# A minibinder against a Sphingomonas PAS domain

A cysteine sat at the heart of this site, on a helix where nonpolar side chains mingled with glutamates, next to strands bearing a tryptophan. The target was a PAS domain S-box protein from Sphingomonas, possibly just one domain of it, and the binder was a helical miniprotein of 68 residues. The structures were computed, and every binding outcome was estimated from their interfaces rather than measured.

Target sequence: MKTGLWACDLATETLTWSEGVYDLFGFPRGSVLHRAKAAACYTPESRIALECLRMAAIRDKTGFMLDAEIEIDGKRRWVRIVAQVECVDGKAGRLVGSKSDVTHEKRVGLHSGF

Starting binder: MRARRYILKELAYIFPPPVEKFVEKNLGSDEMIDKILEAFTEAYDESGGDAELFQELLMEKIKKLKKQ

Here is the predicted structure of the unmutated complex.
């Protein structure tokens, strides 16, 4: 399972990815990141869930975990997103976290009530 | 696997009990799951990311769905 690290500066919304996140999303490593373009990779339901959880985490200075689905070149992957709010002097400054490919887990029966 | 149902269940717990309960009640209906996700999306877009306005808009949209 490949895990990548990411951060988002909350004042500028500047997104920074480790090489693992570039690889997971199929973007050329080091390419210019636009938050909207990255968000568009998620299925509509995953995108709104991520945006809502992000909004709540920033408001409450908490974290979240979400298994979300992306679509890259017609192929779907499941991404486990872990996020924490990083504070400076009690104010939220950044979101930091990890993204991991968990597609295998979803396909081999995390949902198996069989 | 019904990804939409899974995602919506993960999302529901961060909302006030009336929204959470309505979402959980309707997880067995693909039509209602789609309408609920649309309501979330519309409320978020209309709010511009303002958490208080989003909650108010979401409550209004959920009320409308309950009456259908």
């Amino acid at each position: 399972m490949k895990t990548g690290l990411w951060a988002c500066d909350l004042a500028t919304e500047t997104l920074t990815w480790s090489e693992g996140v570039y690889d997971l999303f199929g973007f050329p490593r080091g390419s210019v990141l636009h938050r909207a373009k990255a968000a568009a990779c998620y299925t509509p339901e995953s995108r709104i869930a991520l945006e809502c959880l992000r909004m709540a985490a920033i408001r409450d200075k908490t974290g979240f975990m979400l298994d979300a689905e992306i679509e890259i070149d017609g192929k779907r992957r499941w991404v486990r997103i872990v996020a924490q709010v990083e504070c400076v002097d009690g104010k939220a400054g950044r979101l930091v976290g990890s993204k991991s490919d968990v597609t295998h887990e979803k396909r081999v029966g995390l949902h198996s009530g069989f | 696997m019904r990804a939409r149902r899974y995602i919506l269940k993960e999302l529901a717990y961060i909302f006030p009990p009336p929204v959470e309960k309505f979402v959980e009640k309707n997880l067995g209906s693909d039509e209602m799951i789609d309408k609920i996700l649309e309501a979330f999306t519309e409320a978020y877009d209309e709010s511009g990311g303002d958490a208080e306005l989003f909650q108010e808009l979401l409550m209004e949209k959920i009320k409308k769905l309950k009456k259908q």

In the starting model, the binder's first helix lay across both the target helix carrying Cys52 and the strands around Trp78. Its third and fourth helices followed the target helix from Glu45 to Arg59.

## 1. Tyr44 to Met

Tyr44, in the binder's third helix, rested against the target's Ile48, Glu51 and Met55 and hydrogen-bonded to Glu51. With methionine there, predicted affinity was essentially unchanged, so the starting design stayed. Met44 lost the hydrogen bond but kept those neighbours and added Cys52, suggesting that packing could do this position's job.

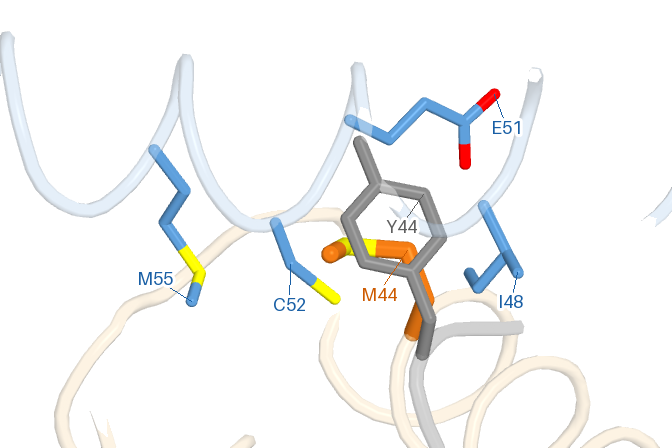
Tyr44 to Met, with the old side chain in gray, the new one in orange, and the target's Ile48, Glu51, Cys52 and Met55 in blue. Here and below, any dashes link polar atoms that lie close in one sampled model; the text goes by what most predictions agree on, which may be fewer bonds.

## 2. Arg4 to Asn

In the binder's first helix, Arg4 leaned on the target's Glu45. Predicted binding was weaker with asparagine, and the mutation was dropped. The variant could not be placed reliably on the target, but a short, neutral side chain plausibly suited the glutamate less than a long, positive one.

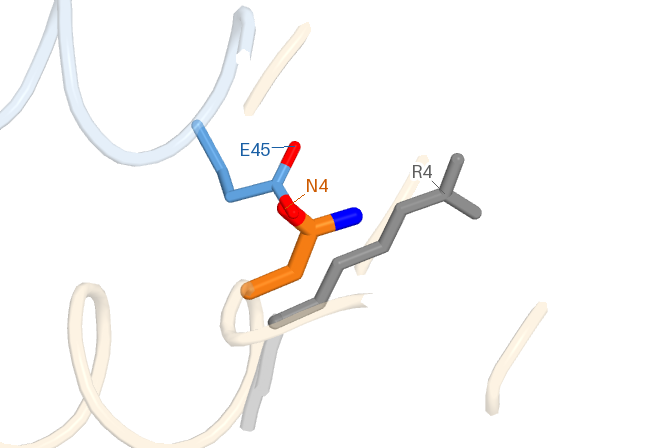
Arg4 to Asn, overlaid on the earlier design's pose, beside the target's Glu45.

## 3. Leu37 to Ala and Phe54 to Ser

The binder's Leu37, in the third helix, touched the target's Glu45, while Phe54, in the fourth, covered the target's Cys52 and Met55. Predicted affinity decreased, and neither mutation was kept. The binding geometry was uncertain. Loss of hydrophobic bulk was a likely cause, though either position could have been responsible.

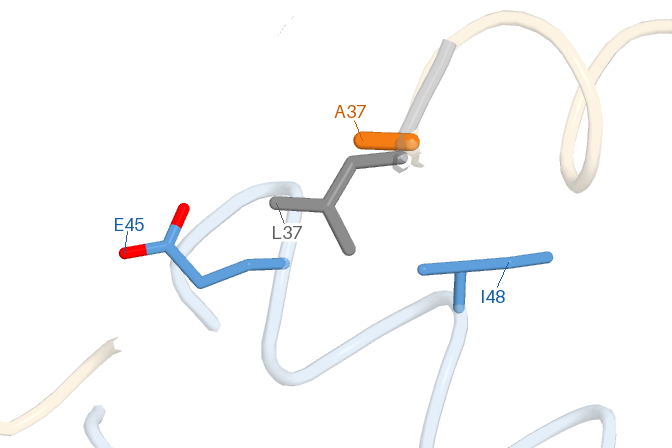
Leu37 to Ala, superposed on the earlier design's pose, with the target's Glu45 and Ile48.

## 4. Arg4 to Gly

This round removed the side chain with which the binder's Arg4 met the target's Glu45. Predicted affinity was lower, so arginine stayed. No dependable model of the complex emerged. Like asparagine, glycine offered neither reach nor charge, and it may also have loosened the helix.

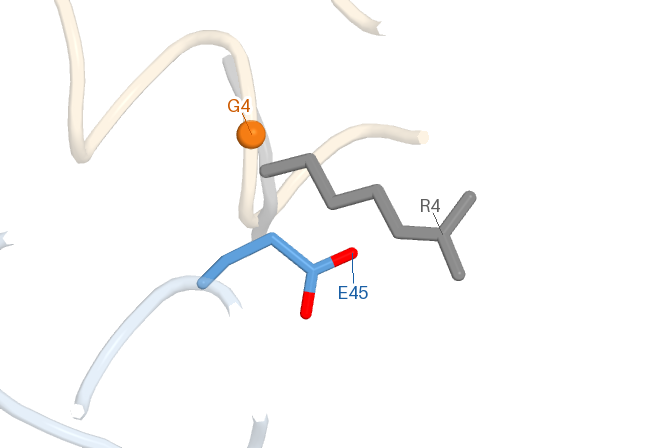
Arg4 to Gly, next to the target's Glu45.

## 5. Ile14 to Met

Further along the binder's first helix, Ile14 contacted the target's Cys52 and Leu53. Methionine left predicted binding about where it was and was not adopted. Met14 retained Leu53 but lost Cys52, so this nonpolar patch apparently tolerated some variation in shape.

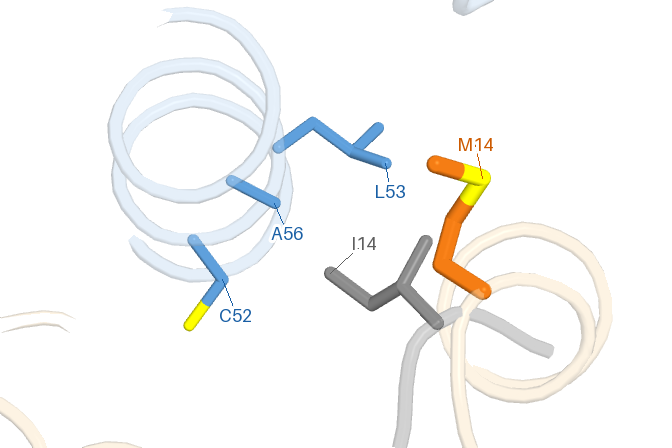
Ile14 to Met, with the target's Cys52, Leu53 and Ala56.

## 6. Arg4 to Lys and Leu11 to Ile

Both mutations fell in the binder's first helix, where Arg4 met the target's Glu45 and Leu11 lay on its Ala49 and Cys52. Predicted affinity increased greatly, making this the best design so far.

Lys4 stayed against Glu45, preserving the positive charge. Ile11 kept Ala49 but exchanged Cys52 for the target's Leu53, and the binder's Ile14 now also reached the target's Ala56. Isoleucine branches closer to the backbone than leucine, which may have seated the helix more snugly, but neither mutation was tested alone.

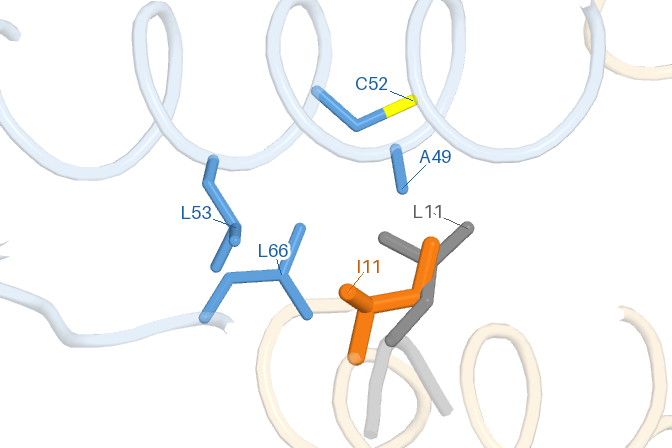
Leu11 to Ile, among the target's Ala49, Cys52, Leu53 and Leu66.

## 7. Leu37 to Lys

Lysine replaced the binder's Leu37, which had rested against the target's Glu45. Predicted binding was far weaker, and leucine was retained. The modelled complex was too uncertain to read contacts from. Despite the nearby negative charge, this position may have needed a nonpolar partner for the glutamate's hydrocarbon stem, or leucine may have supported the binder's own fold.

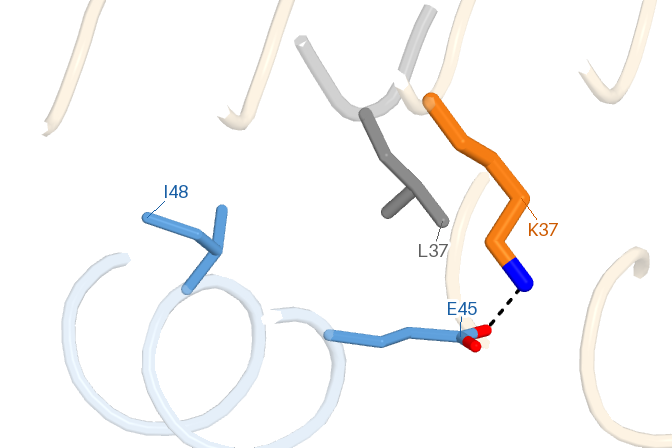
Leu37 to Lys, beside the target's Glu45 and Ile48.

## 8. Glu10 to Gln

Glu10, in the binder's first helix, lay against Leu66 on a target strand. Predicted affinity was higher with glutamine, which was carried forward alongside Lys4 and Ile11.

Gln10 kept Leu66, contacted the target's Asp67 and hydrogen-bonded to its backbone, while the binder's Tyr6 gained packing against the target's Lys106. An amide can donate a hydrogen bond where a carboxylate cannot, and removing a negative charge near Asp67 probably helped too.

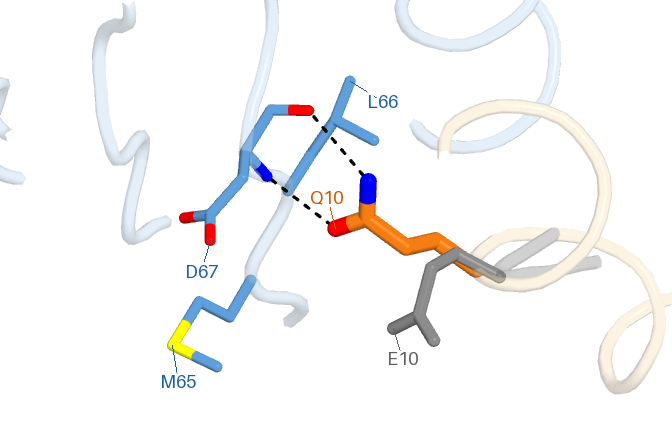
Glu10 to Gln, with the target's Met65, Leu66 and Asp67.

## 9. Thr41 to Leu and Phe54 to Met

The binder's Thr41, in the third helix, only grazed the target's Ile48, whereas Phe54 sat on the target's Cys52 and Met55. Predicted affinity decreased sharply, and the pair was discarded.

Each new side chain kept its predecessor's neighbours. The binder even gained a hydrogen bond from Arg2 to the backbone of the target's Leu110, and contact between Ala51 and the target's Met55. The contacts therefore did not explain the loss. Either the missing aromatic ring or the extra bulk at position 41 could have mattered.

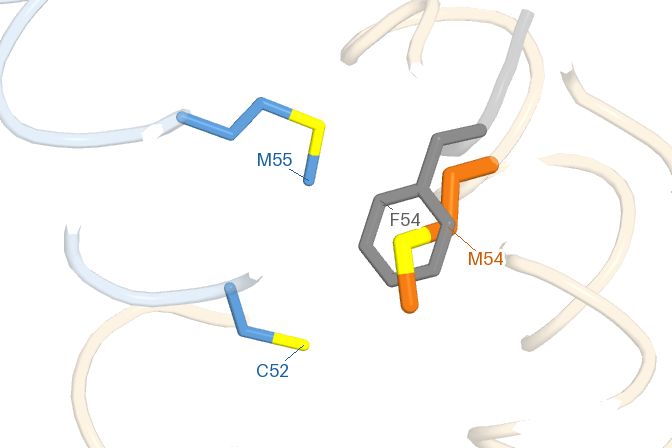
Phe54 to Met, against the target's Cys52 and Met55.

## 10. Ile7 to Leu

From the binder's first helix, Ile7 bridged the target's Glu45, Ser46 and Trp78. Predicted affinity held level with leucine, so isoleucine stayed.

Leu7 traded Trp78 for the target's Ala49 and Leu66. The binder's Tyr6 lost Trp78 and its earlier hydrogen bonds to the target's Asp67 and Lys106, bonding instead to the Asp67 backbone. Elsewhere, the binder's Ile14 backbone hydrogen-bonded to the target's Arg59, and the binder's Asp45 formed a salt bridge with the target's Arg47. Gains and losses seemingly cancelled.

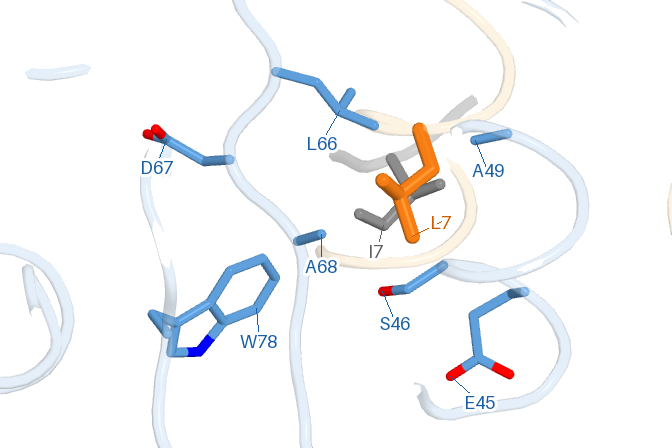
Ile7 to Leu, surrounded by the target's Glu45, Ser46, Ala49, Leu66 and Trp78.

## 11. Phe40 to Ile

Phe40, in the binder's third helix, made only glancing contact with the target's Ile48. Predicted binding was stronger with isoleucine, and this became the best design so far.

Ile40 merely brushed Ile48 and Cys52. However, the binder's Ala51 now settled against the target's Met55 and Arg59, while the binder's Phe15 left Cys52. The benefit was probably indirect, with a smaller side chain letting the binder's helices adjust.

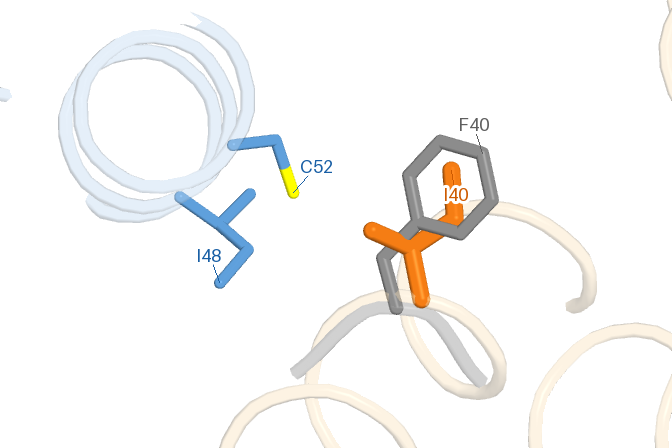
Phe40 to Ile, near the target's Ile48 and Cys52.

## 12. Tyr6 to Ser

Tyr6, in the binder's first helix, nestled among the target's Asp67, Trp78 and Lys106, hydrogen-bonding to the aspartate and lysine. Serine made no appreciable difference to predicted affinity and was not kept. Ser6 had only a faint contact with Trp78, so the tyrosine may have contributed less than its contacts implied. Hydrogen bonds near solvent often add little, because water competes for them.

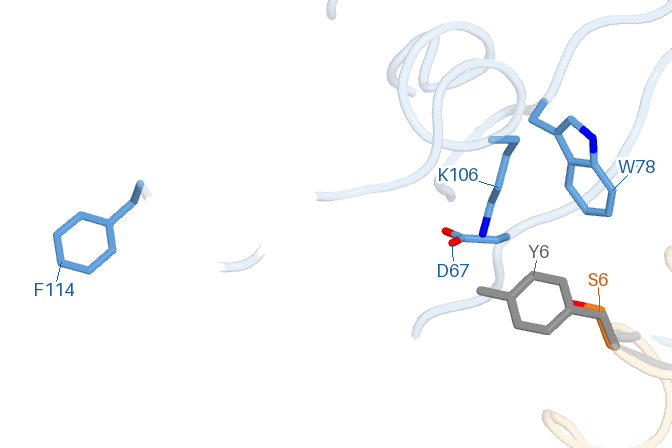
Tyr6 to Ser, with the target's Asp67, Trp78, Lys106 and Phe114.

## 13. Gly49 to Leu

Gly49, in the loop before the binder's fourth helix, skimmed the target's Met55. Predicted binding was much the same with leucine, and glycine remained. The larger side chain still scarcely reached Met55, presumably burying little extra surface.

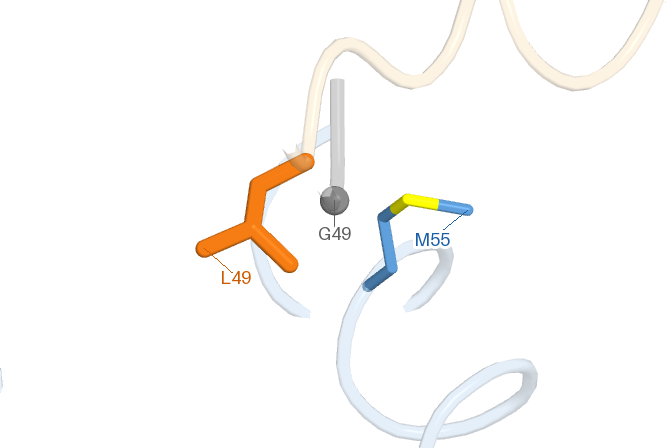
Gly49 to Leu, near the target's Met55.

## 14. Arg2 to Gln

At the start of the binder's first helix, Arg2 hydrogen-bonded to the backbone of Phe114, the last residue of the target sequence. Predicted affinity hardly moved, and the best design so far stood. Gln2 lost that bond and just touched the target's Leu110, suggesting that a link to the chain end was worth little.

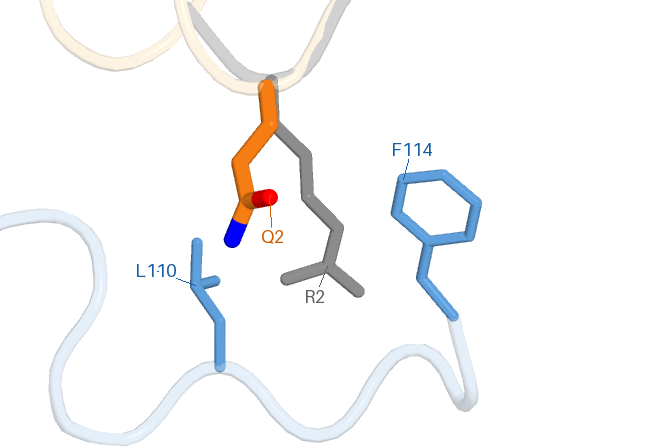
Arg2 to Gln, with the target's Leu110 and Phe114.

## 15. Arg2 to Phe

An aromatic ring next replaced the binder's Arg2, the partner of the target's Phe114 backbone. Predicted binding was neither stronger nor weaker to any clear degree, so arginine stayed. Phe2 lay against the target's Leu110 and Phe114, but nonpolar contact at this edge seemed no more useful than the hydrogen bond.

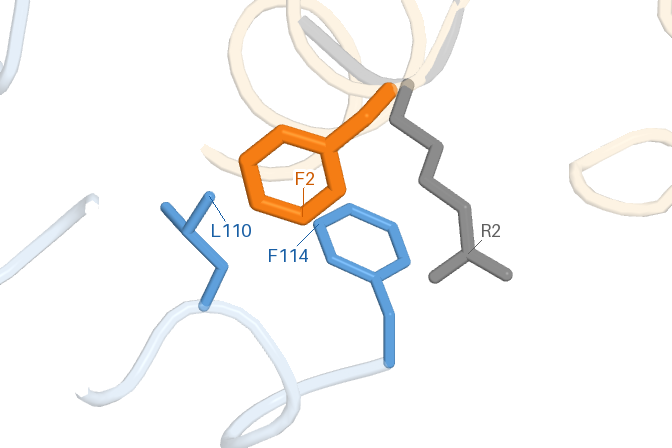
Arg2 to Phe, beside the target's Leu110 and Phe114.

## 16. Ala51 to His

Ala51, in the binder's fourth helix, touched the target's Met55 and Arg59. Histidine gave similar predicted affinity and was not carried forward. It kept those contacts and added the target's Ala56, so there appeared to be room for a larger residue but little reward.

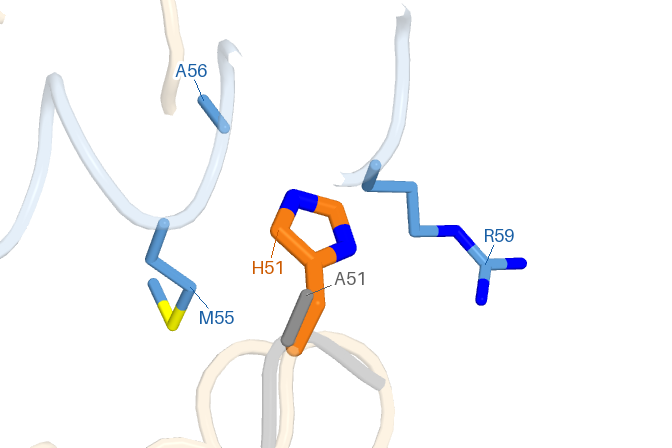
Ala51 to His, with the target's Met55, Ala56 and Arg59.

## The best design and what the target favored

The best design overall came from round 11 and carried Arg4 to Lys, Glu10 to Gln, Leu11 to Ile and Phe40 to Ile. Its interface was modelled with confidence, and its predicted affinity was far higher than that of the start.

Final binder: MRAKRYILKQIAYIFPPPVEKFVEKNLGSDEMIDKILEAITEAYDESGGDAELFQELLMEKIKKLKKQ

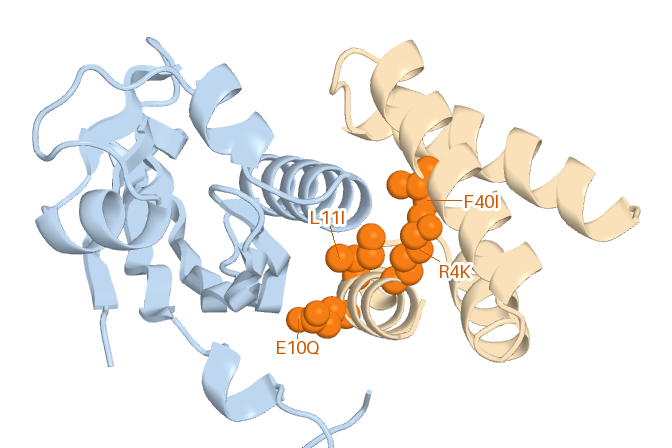
The whole final complex, with the target in pale blue, the binder in pale orange, and side chains that differ from the start as orange spheres.

The predictions favored a nonpolar face along the target helix from Ile48 to Ala56, supplied by the binder's Ile11, Ile14, Tyr44 and Phe54, with methionine tolerated at 14 or 44. Just off that face, isoleucine was preferred to phenylalanine at 40. Beside the target's Glu45, they favored a long, positive side chain at binder position 4 but leucine at 37. Against the target's strands, they favored a neutral amide at binder position 10, able to bond to the Asp67 backbone, and accepted isoleucine or leucine at 7. Binder positions 2, 6, 49 and 51 were permissive for the residues tried.

The changes to avoid, on these predictions, were a short, neutral residue at 4, a negative charge at 10 and lysine at 37. Phe54 was also safest left alone, since both variants that replaced it had lower predicted affinity, although each carried another mutation.